# Redesigning a minibinder for the SurA PpiC domain

The target was the PpiC domain of the chaperone SurA from Albidiferax ferrireducens.

Target sequence: VQQINLAQVLVSVPDTATPVQVTALQARAQRALARARAGEDFVTLVREFSDASDKASLANGGELGLRTADRYPPLFLEATHNLAVGEISALVRSGAGFHILKVLE

Starting binder: SEKLELAAELLETVVKAVQAGPDDEESRRKLRRELRKAYRKSKNPRIRKMIRDILRALKEFEKAPPSKKDKAFDKIAMMAANLVDEMYEDAQ

Predicted structure:
């Protein structure tokens, strides 16, 4: 059974965010993305940038868990299906905010 | 309007400073200059207080140990974004 493990940095965008606040949060997310693509340690970026609400997820370096592809949101699969292990996705926008995804396996 | 132009100038400066990151002294100097300009031109007490708070946070950022600079910078970025929002509201 083929399983995939991804890590994420999530820059949250609250439902109440104004367009100006979204612009600032997008700029913050773009900074994290640029550092990730420059090879900076992803665990460090999770700790510094990620707003993921799960403290266990922060302890795991932002890992979402080894699971089959159907257990991931389609948006995450679309962003990562052509990536090799260790590669970083483009910035992904969801209702929760801006995601940066790393393929772990 | 003058208020709207000022808000737009500050927005551009904030976005560039955030993209450049906490280690870019030039972008922080430009942010301080734009904040002082906005302070001089604003009569709104809430906006003036928000600017003073950001300028104080920038001073605190400069004193912060390296391990805390990223967090301090992110706080400043959000405070500045909130200020820009308030300035656009004030321009209505």

All structures and binding outcomes here came from computed predictions, and none was measured.

## Step 1: F73M and V84A

With F73M and V84A, the modelled interaction got weaker. Both replacements trimmed hydrophobic side chains on binder helix 4. Neither this variant nor the starting design had a reliable placement on the target, so contacts could not explain the difference. The starting design remained the template.

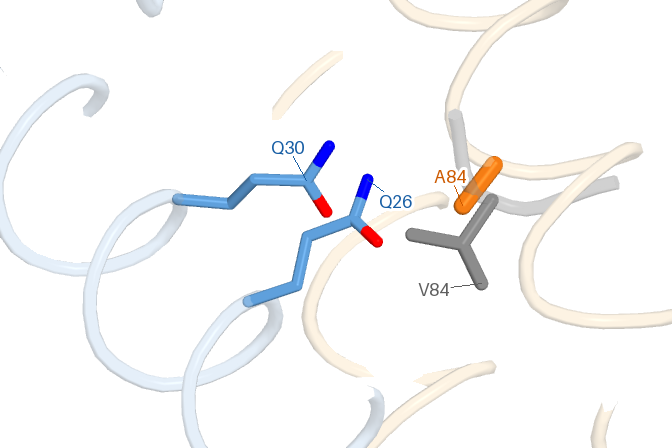
V84A near target Q26 and Q30, with the old binder laid onto the new pose (old side chain gray, new orange, target blue). Throughout, dashed lines are the polar contacts of just the one model drawn; only those that persist from model to model count as bonds in the text.

## Step 2: V18I and Q19E

V18I and Q19E, neighbors on binder helix 1, were predicted to strengthen binding. The binder now settled into a defined position, with I18 resting against the target's helical T23 and A24, and E19 grazing T23. Isoleucine's extra carbon may have helped it reach those small side chains, though either replacement could have been responsible. This pair became the template.

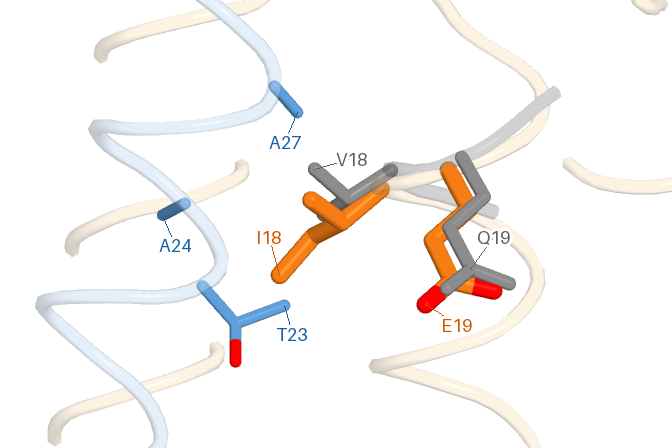
V18I and Q19E beside target T23, A24 and A27, with the old binder overlaid on the new pose.

## Step 3: P22A and D85L

P22A with D85L made the modelled interaction much weaker. In the template, the binder's loop residue P22 lay against target R31, while D85 on helix 4 hydrogen-bonded to T18 in a target loop. Alanine is less rigid than proline, and leucine's side chain cannot hydrogen-bond, either of which might explain why the variant had no dependable pose.

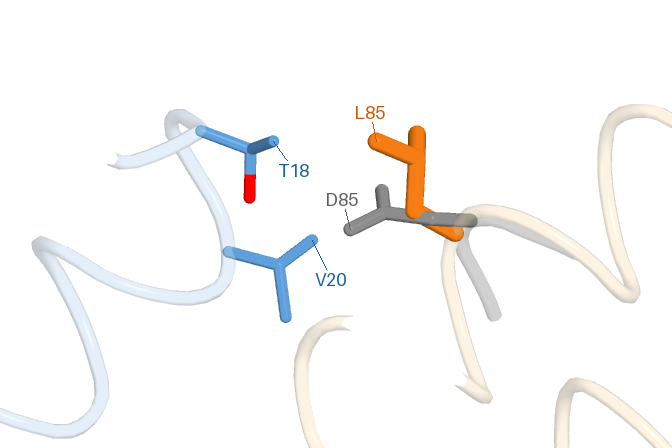
D85L next to target T18 and V20.

## Step 4: F73Y and A77I

Predicted binding fell sharply with F73Y and A77I. On binder helix 4, F73 had only brushed target R31, and A77 target A24. Both replacements added bulk, and the placement became uncertain, suggesting that a light contact need not mean spare room.

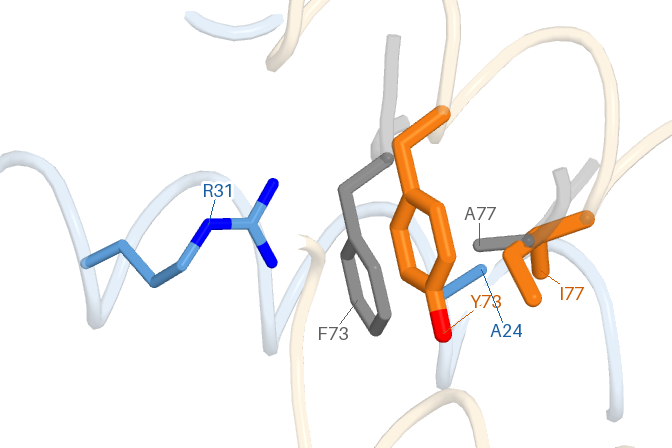
F73Y and A77I with target A24 and R31.

## Step 5: L11R and A81V

Combining L11R and A81V was predicted to weaken binding greatly, leaving no clear pose. Binder L11 on helix 1 had skimmed target V20, and A81 on helix 4 had nestled against V20 and Q21. A charge beside that valine, or a branched side chain in alanine's place, may have spoiled the fit.

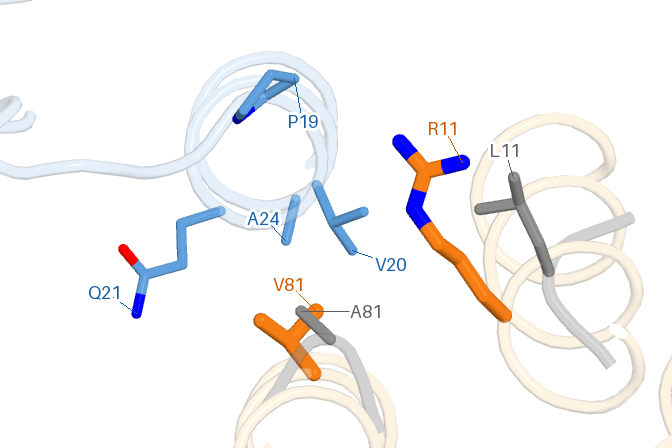
L11R and A81V around target P19, V20, Q21 and A24.

## Step 6: I18L and A77F

The modelled interaction became far weaker after I18L and A77F, and the binder lost its defined position. Leucine rearranged the branching that had met target T23 and A24, while phenylalanine put a ring where alanine had just reached A24. Both variants that enlarged binder A77 had fared badly, although each carried another replacement.

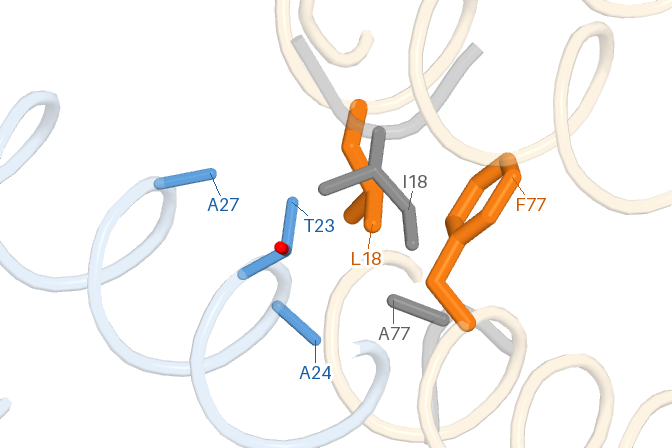
I18L and A77F near target T23, A24 and A27, with the variant laid onto the earlier pose.

## Step 7: L11I and A81M

L11I plus A81M brought a large drop in predicted binding, with no trustworthy pose. This time binder position 11 stayed hydrophobic beside target V20, so added charge was not the explanation. As in step 5, A81 grew against the target's V20 and Q21, making crowding a plausible shared cause.

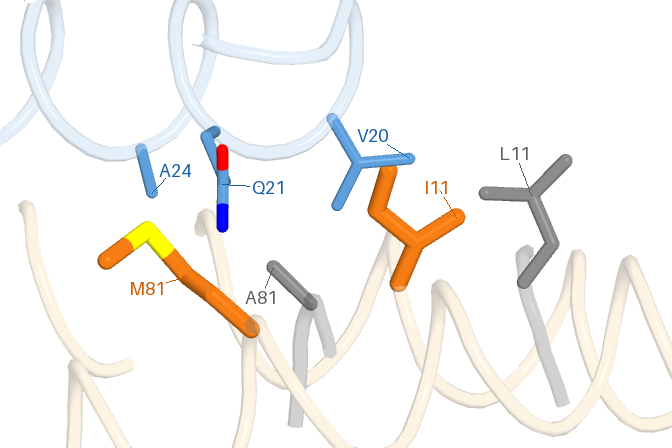
L11I and A81M alongside target V20, Q21 and A24.

## Step 8: D70E and F73H

D70E and F73H left the modelled interaction about as strong as before. D70, on binder helix 4, had formed salt bridges with target R31 and R35 but sat near the like-charged E48. The longer E70 kept the R31 bridge and leaned on target F49, while H73 grazed R31 as phenylalanine had.

Elsewhere, binder K71 gained a hydrogen bond to the backbone of target S50, and binder M78 a backbone hydrogen bond to target Q21. Binder D74 lost its R31 bridge, and D85 let go of target T18. These shifts apparently balanced out, and the template stayed unchanged.

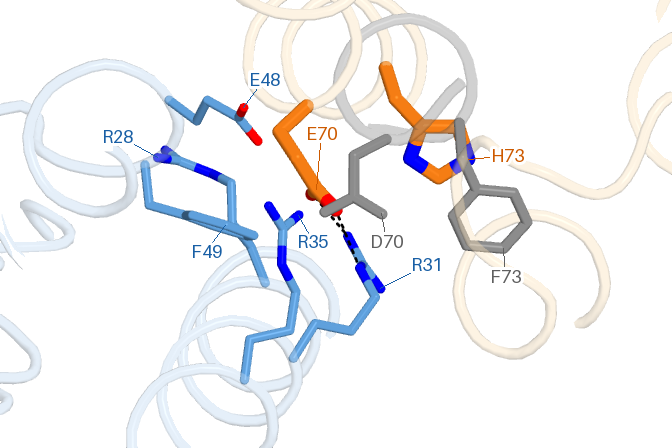
D70E and F73H among target R28, R31, R35, E48 and F49.

## Step 9: K63S and D85N

Predicted binding hardly moved with K63S and D85N. Position 63, on binder helix 3, had no lasting target contact in either form. Binder N85 still rested on target T18 but lacked aspartate's hydrogen bond, suggesting that neither that bond nor the charge was essential. The pair was not kept.

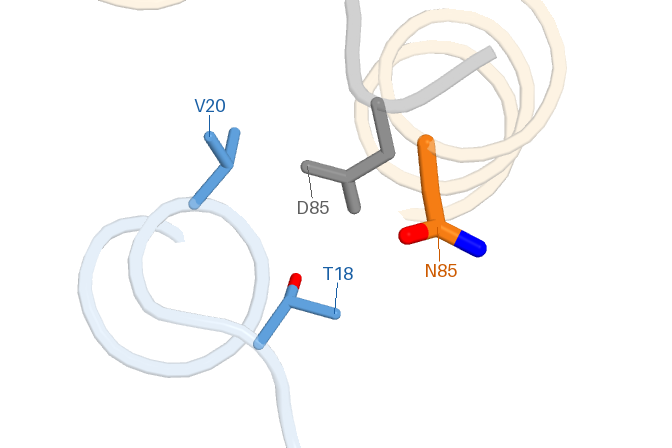
D85N beside target T18 and V20.

## Step 10: I18F and D85K

I18F together with D85K weakened the modelled interaction considerably, and no pose was convincing. A rigid ring replaced the binder's isoleucine against target T23 and A24, and a long, positive lysine replaced the short hydrogen-bonding partner of target T18. Either may have been too large.

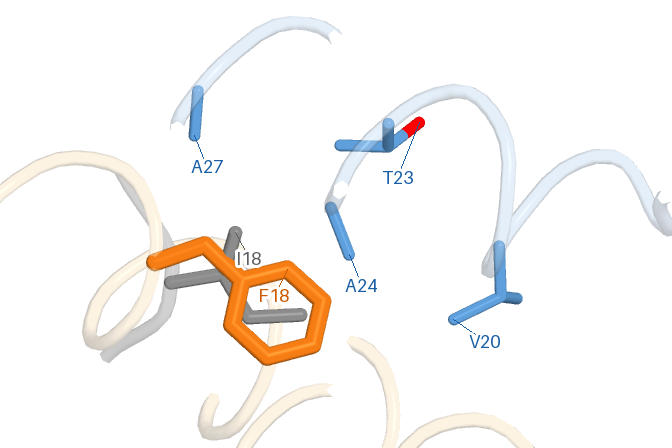
I18F facing target V20, T23, A24 and A27.

## Step 11: L11D and V15N

L11D and V15N were predicted to weaken binding severely. These helix 1 residues of the binder had lightly touched target V20 and T23, respectively. Making both polar may have disturbed that hydrophobic edge or the helix itself, since aspartate and asparagine are poor helix formers. The binder's position became ambiguous.

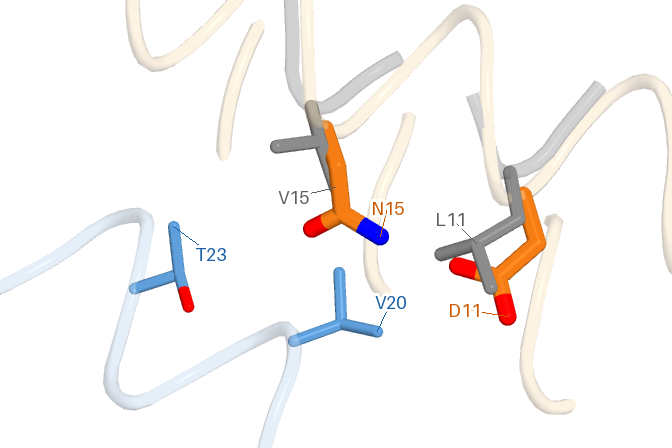
L11D and V15N near target V20 and T23.

## Step 12: D70S and D85N

With D70S and D85N, the modelled interaction got much stronger. Binder S70 gave up the salt bridges to target R31 and R35 and hydrogen-bonded to target E48, turning a likely repulsion into an attraction. Binder N85 both touched and hydrogen-bonded to target T18. D85N had changed little in step 9, which pointed toward serine without isolating it.

The pose also shifted. Binder I18 left target T23 and gained A27 and R28, and binder E19 settled on A27. Binder P22 and D74 stopped packing against target R31 and R28, respectively. This variant became the template.

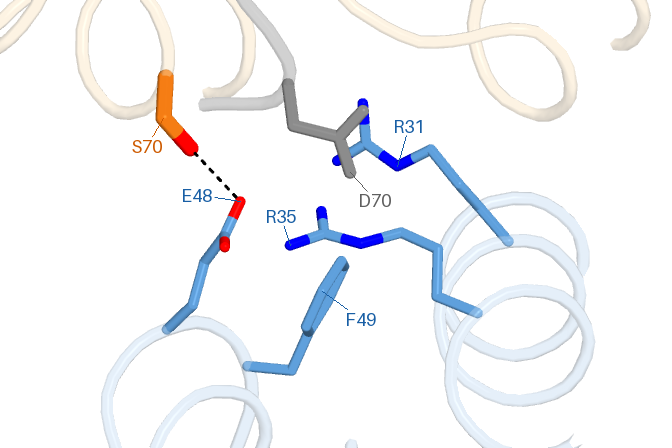
D70S with target R31, R35, E48 and F49.

## Step 13: F73H and Y88L

F73H and Y88L cut predicted binding sharply, leaving the pose unresolved. Binder F73 had skimmed target R31, and Y88 on helix 4 had covered target V20. Leucine may have offered the valine too little surface, but histidine had not yet been tried in this shifted pose and could also have been responsible.

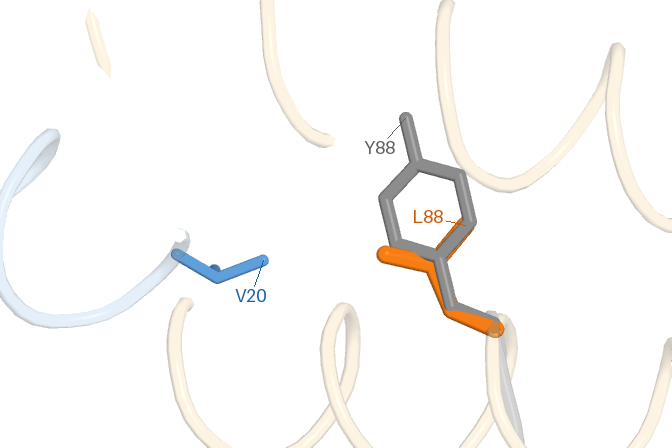
Y88L beside target V20.

## Step 14: A72L and F73H

After A72L and F73H, the modelled interaction was far weaker and had no settled geometry. A72, on binder helix 4, had made no persistent target contact. Leucine might have disturbed the binder's own packing, or the smaller, more polar H73 might have suited target R31 less well in this template.

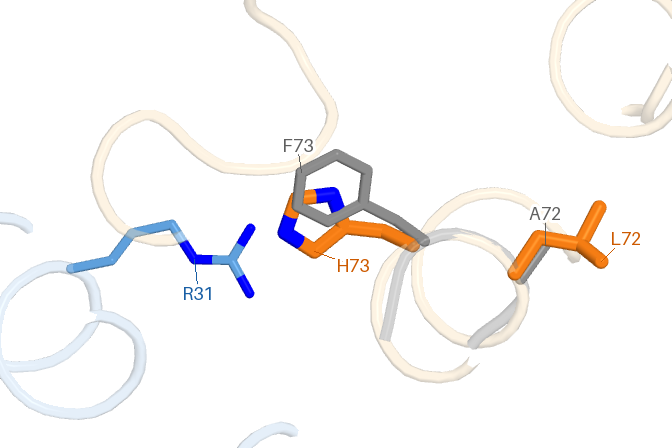
A72L and F73H near target R31, with the variant overlaid on the earlier pose.

## Step 15: V15F and E19I

A steep loss of predicted binding followed V15F and E19I. Binder V15 had brushed target T23 and A27, and E19 had lain against A27. A bulky ring or a branched isoleucine may have held the two helices apart, and no reliable pose emerged.

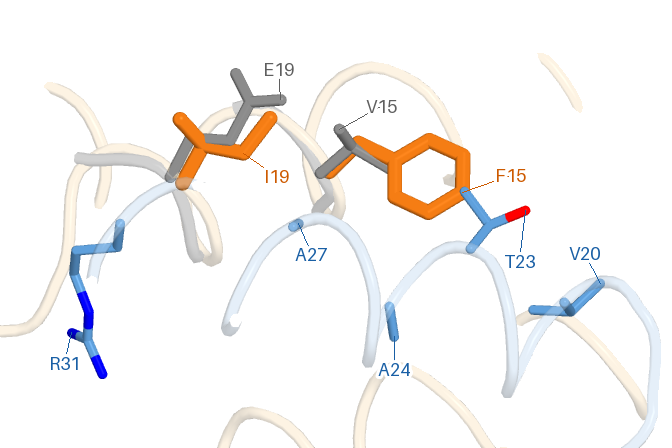
V15F and E19I by target V20, T23, A24, A27 and R31, with the variant laid onto the earlier pose.

## Step 16: E34M and F73H

E34M with F73H also made the modelled interaction much weaker, with no clear placement. E34, on binder helix 2, had no regular target partner. Every F73H variant of this template had now fared badly, hinting that phenylalanine mattered beside target R31 despite its light contact.

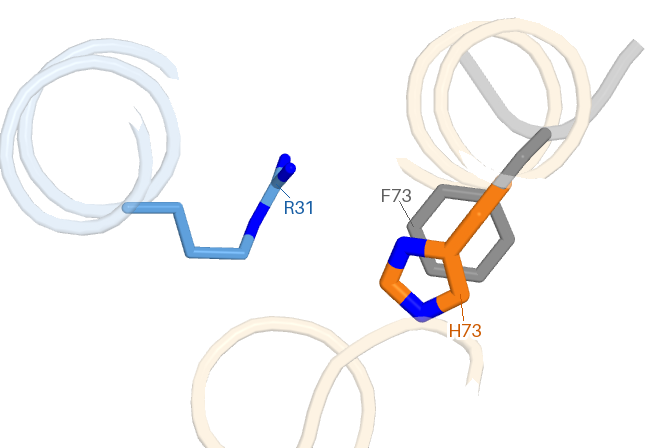
F73H next to target R31.

## Step 17: E19D and S70I

E19D and S70I were predicted to weaken binding substantially, and the pose became uncertain. Aspartate shortened the binder side chain that had rested on target A27, while isoleucine removed the hydroxyl that had bonded to target E48. Either loss could have mattered.

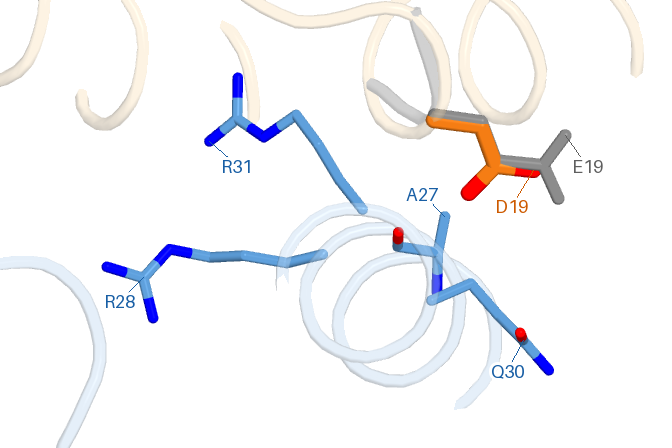
E19D near target A27, R28, Q30 and R31, with the variant overlaid on the earlier pose.

## Step 18: G21E and N82H

The modelled interaction fell off badly with G21E and N82H. Binder G21, in a loop, had just reached target R31, and N82 on helix 4 had hydrogen-bonded to target Q21. Glutamate may have strained a turn that needed glycine, or histidine may have missed the amide's bonding geometry. No dependable pose remained.

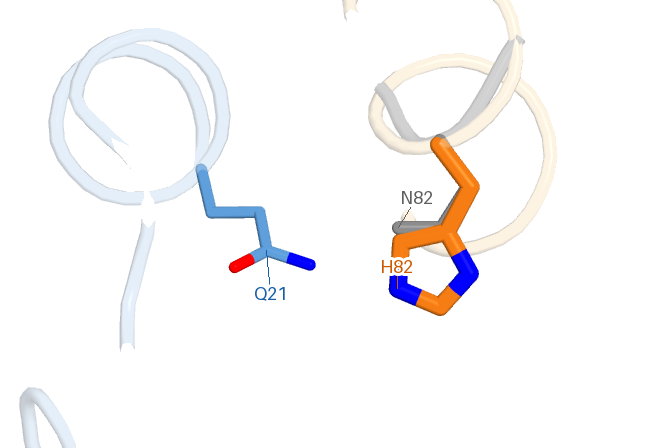
N82H beside target Q21, with the variant laid onto the earlier pose.

## Step 19: E34M and F61L

E34M and F61L were predicted to strengthen binding, and the pair was kept. These positions, on binder helices 2 and 3, had no steady target contact before or after. However, binder S70, D74 and M78 gained packing against target E48, R28 and L25, respectively, perhaps through an adjustment within the binder. The presence of E34M here also made F73H the likelier cause of the loss in step 16.

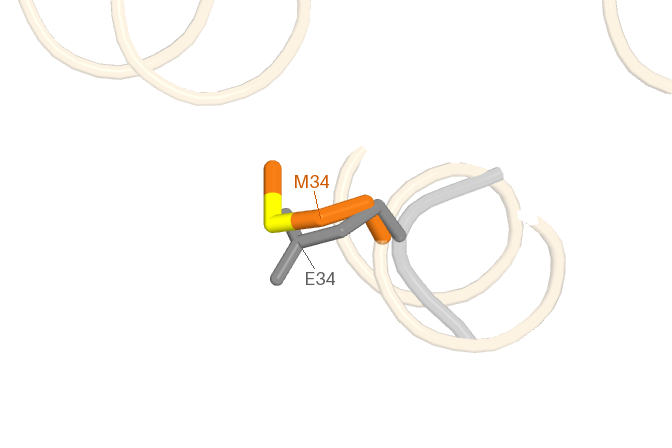
E34M, with no target residue close enough to be drawn.

## What the target wants from a binder

The best design came from step 19 and carried V18I, Q19E, E34M, F61L, D70S and D85N. Its modelled interaction was far stronger than the starting design's, with a well-defined predicted interface.

Final binder: SEKLELAAELLETVVKAIEAGPDDEESRRKLRRMLRKAYRKSKNPRIRKMIRDILRALKELEKAPPSKKSKAFDKIAMMAANLVNEMYEDAQ

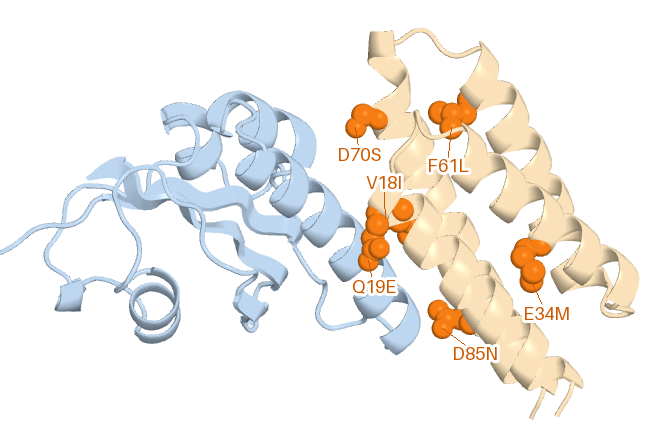
The final complex, with the target pale blue, the binder pale orange and side chains changed from the start as orange spheres.

The predictions favored a close fit of binder helices 1 and 4 along the target helix spanning V20 to R31. On helix 1, isoleucine at 18 packed against target A24, A27 and R28 and made a backbone hydrogen bond to R31, while glutamate at 19 rested on A27.

On helix 4, they favored hydrophobic cover: F73 on target R31, M78 on L25, a small A81 on Q21, and V84 and Y88 on V20. Short polar side chains supplied the rest, with binder S70 bonding to target E48, N82 to Q21 and N85 to T18. The acidic binder D74 bridged target R28 and R31.

Because replacements came in pairs, the warnings are tentative. The predictions disfavored enlarging binder positions 15, 77 or 81, putting leucine or phenylalanine at 18, and putting leucine or lysine at 85. In the later pose, they also argued against replacing the binder's aromatic F73 and Y88, or its hydrogen-bonding S70 and N82.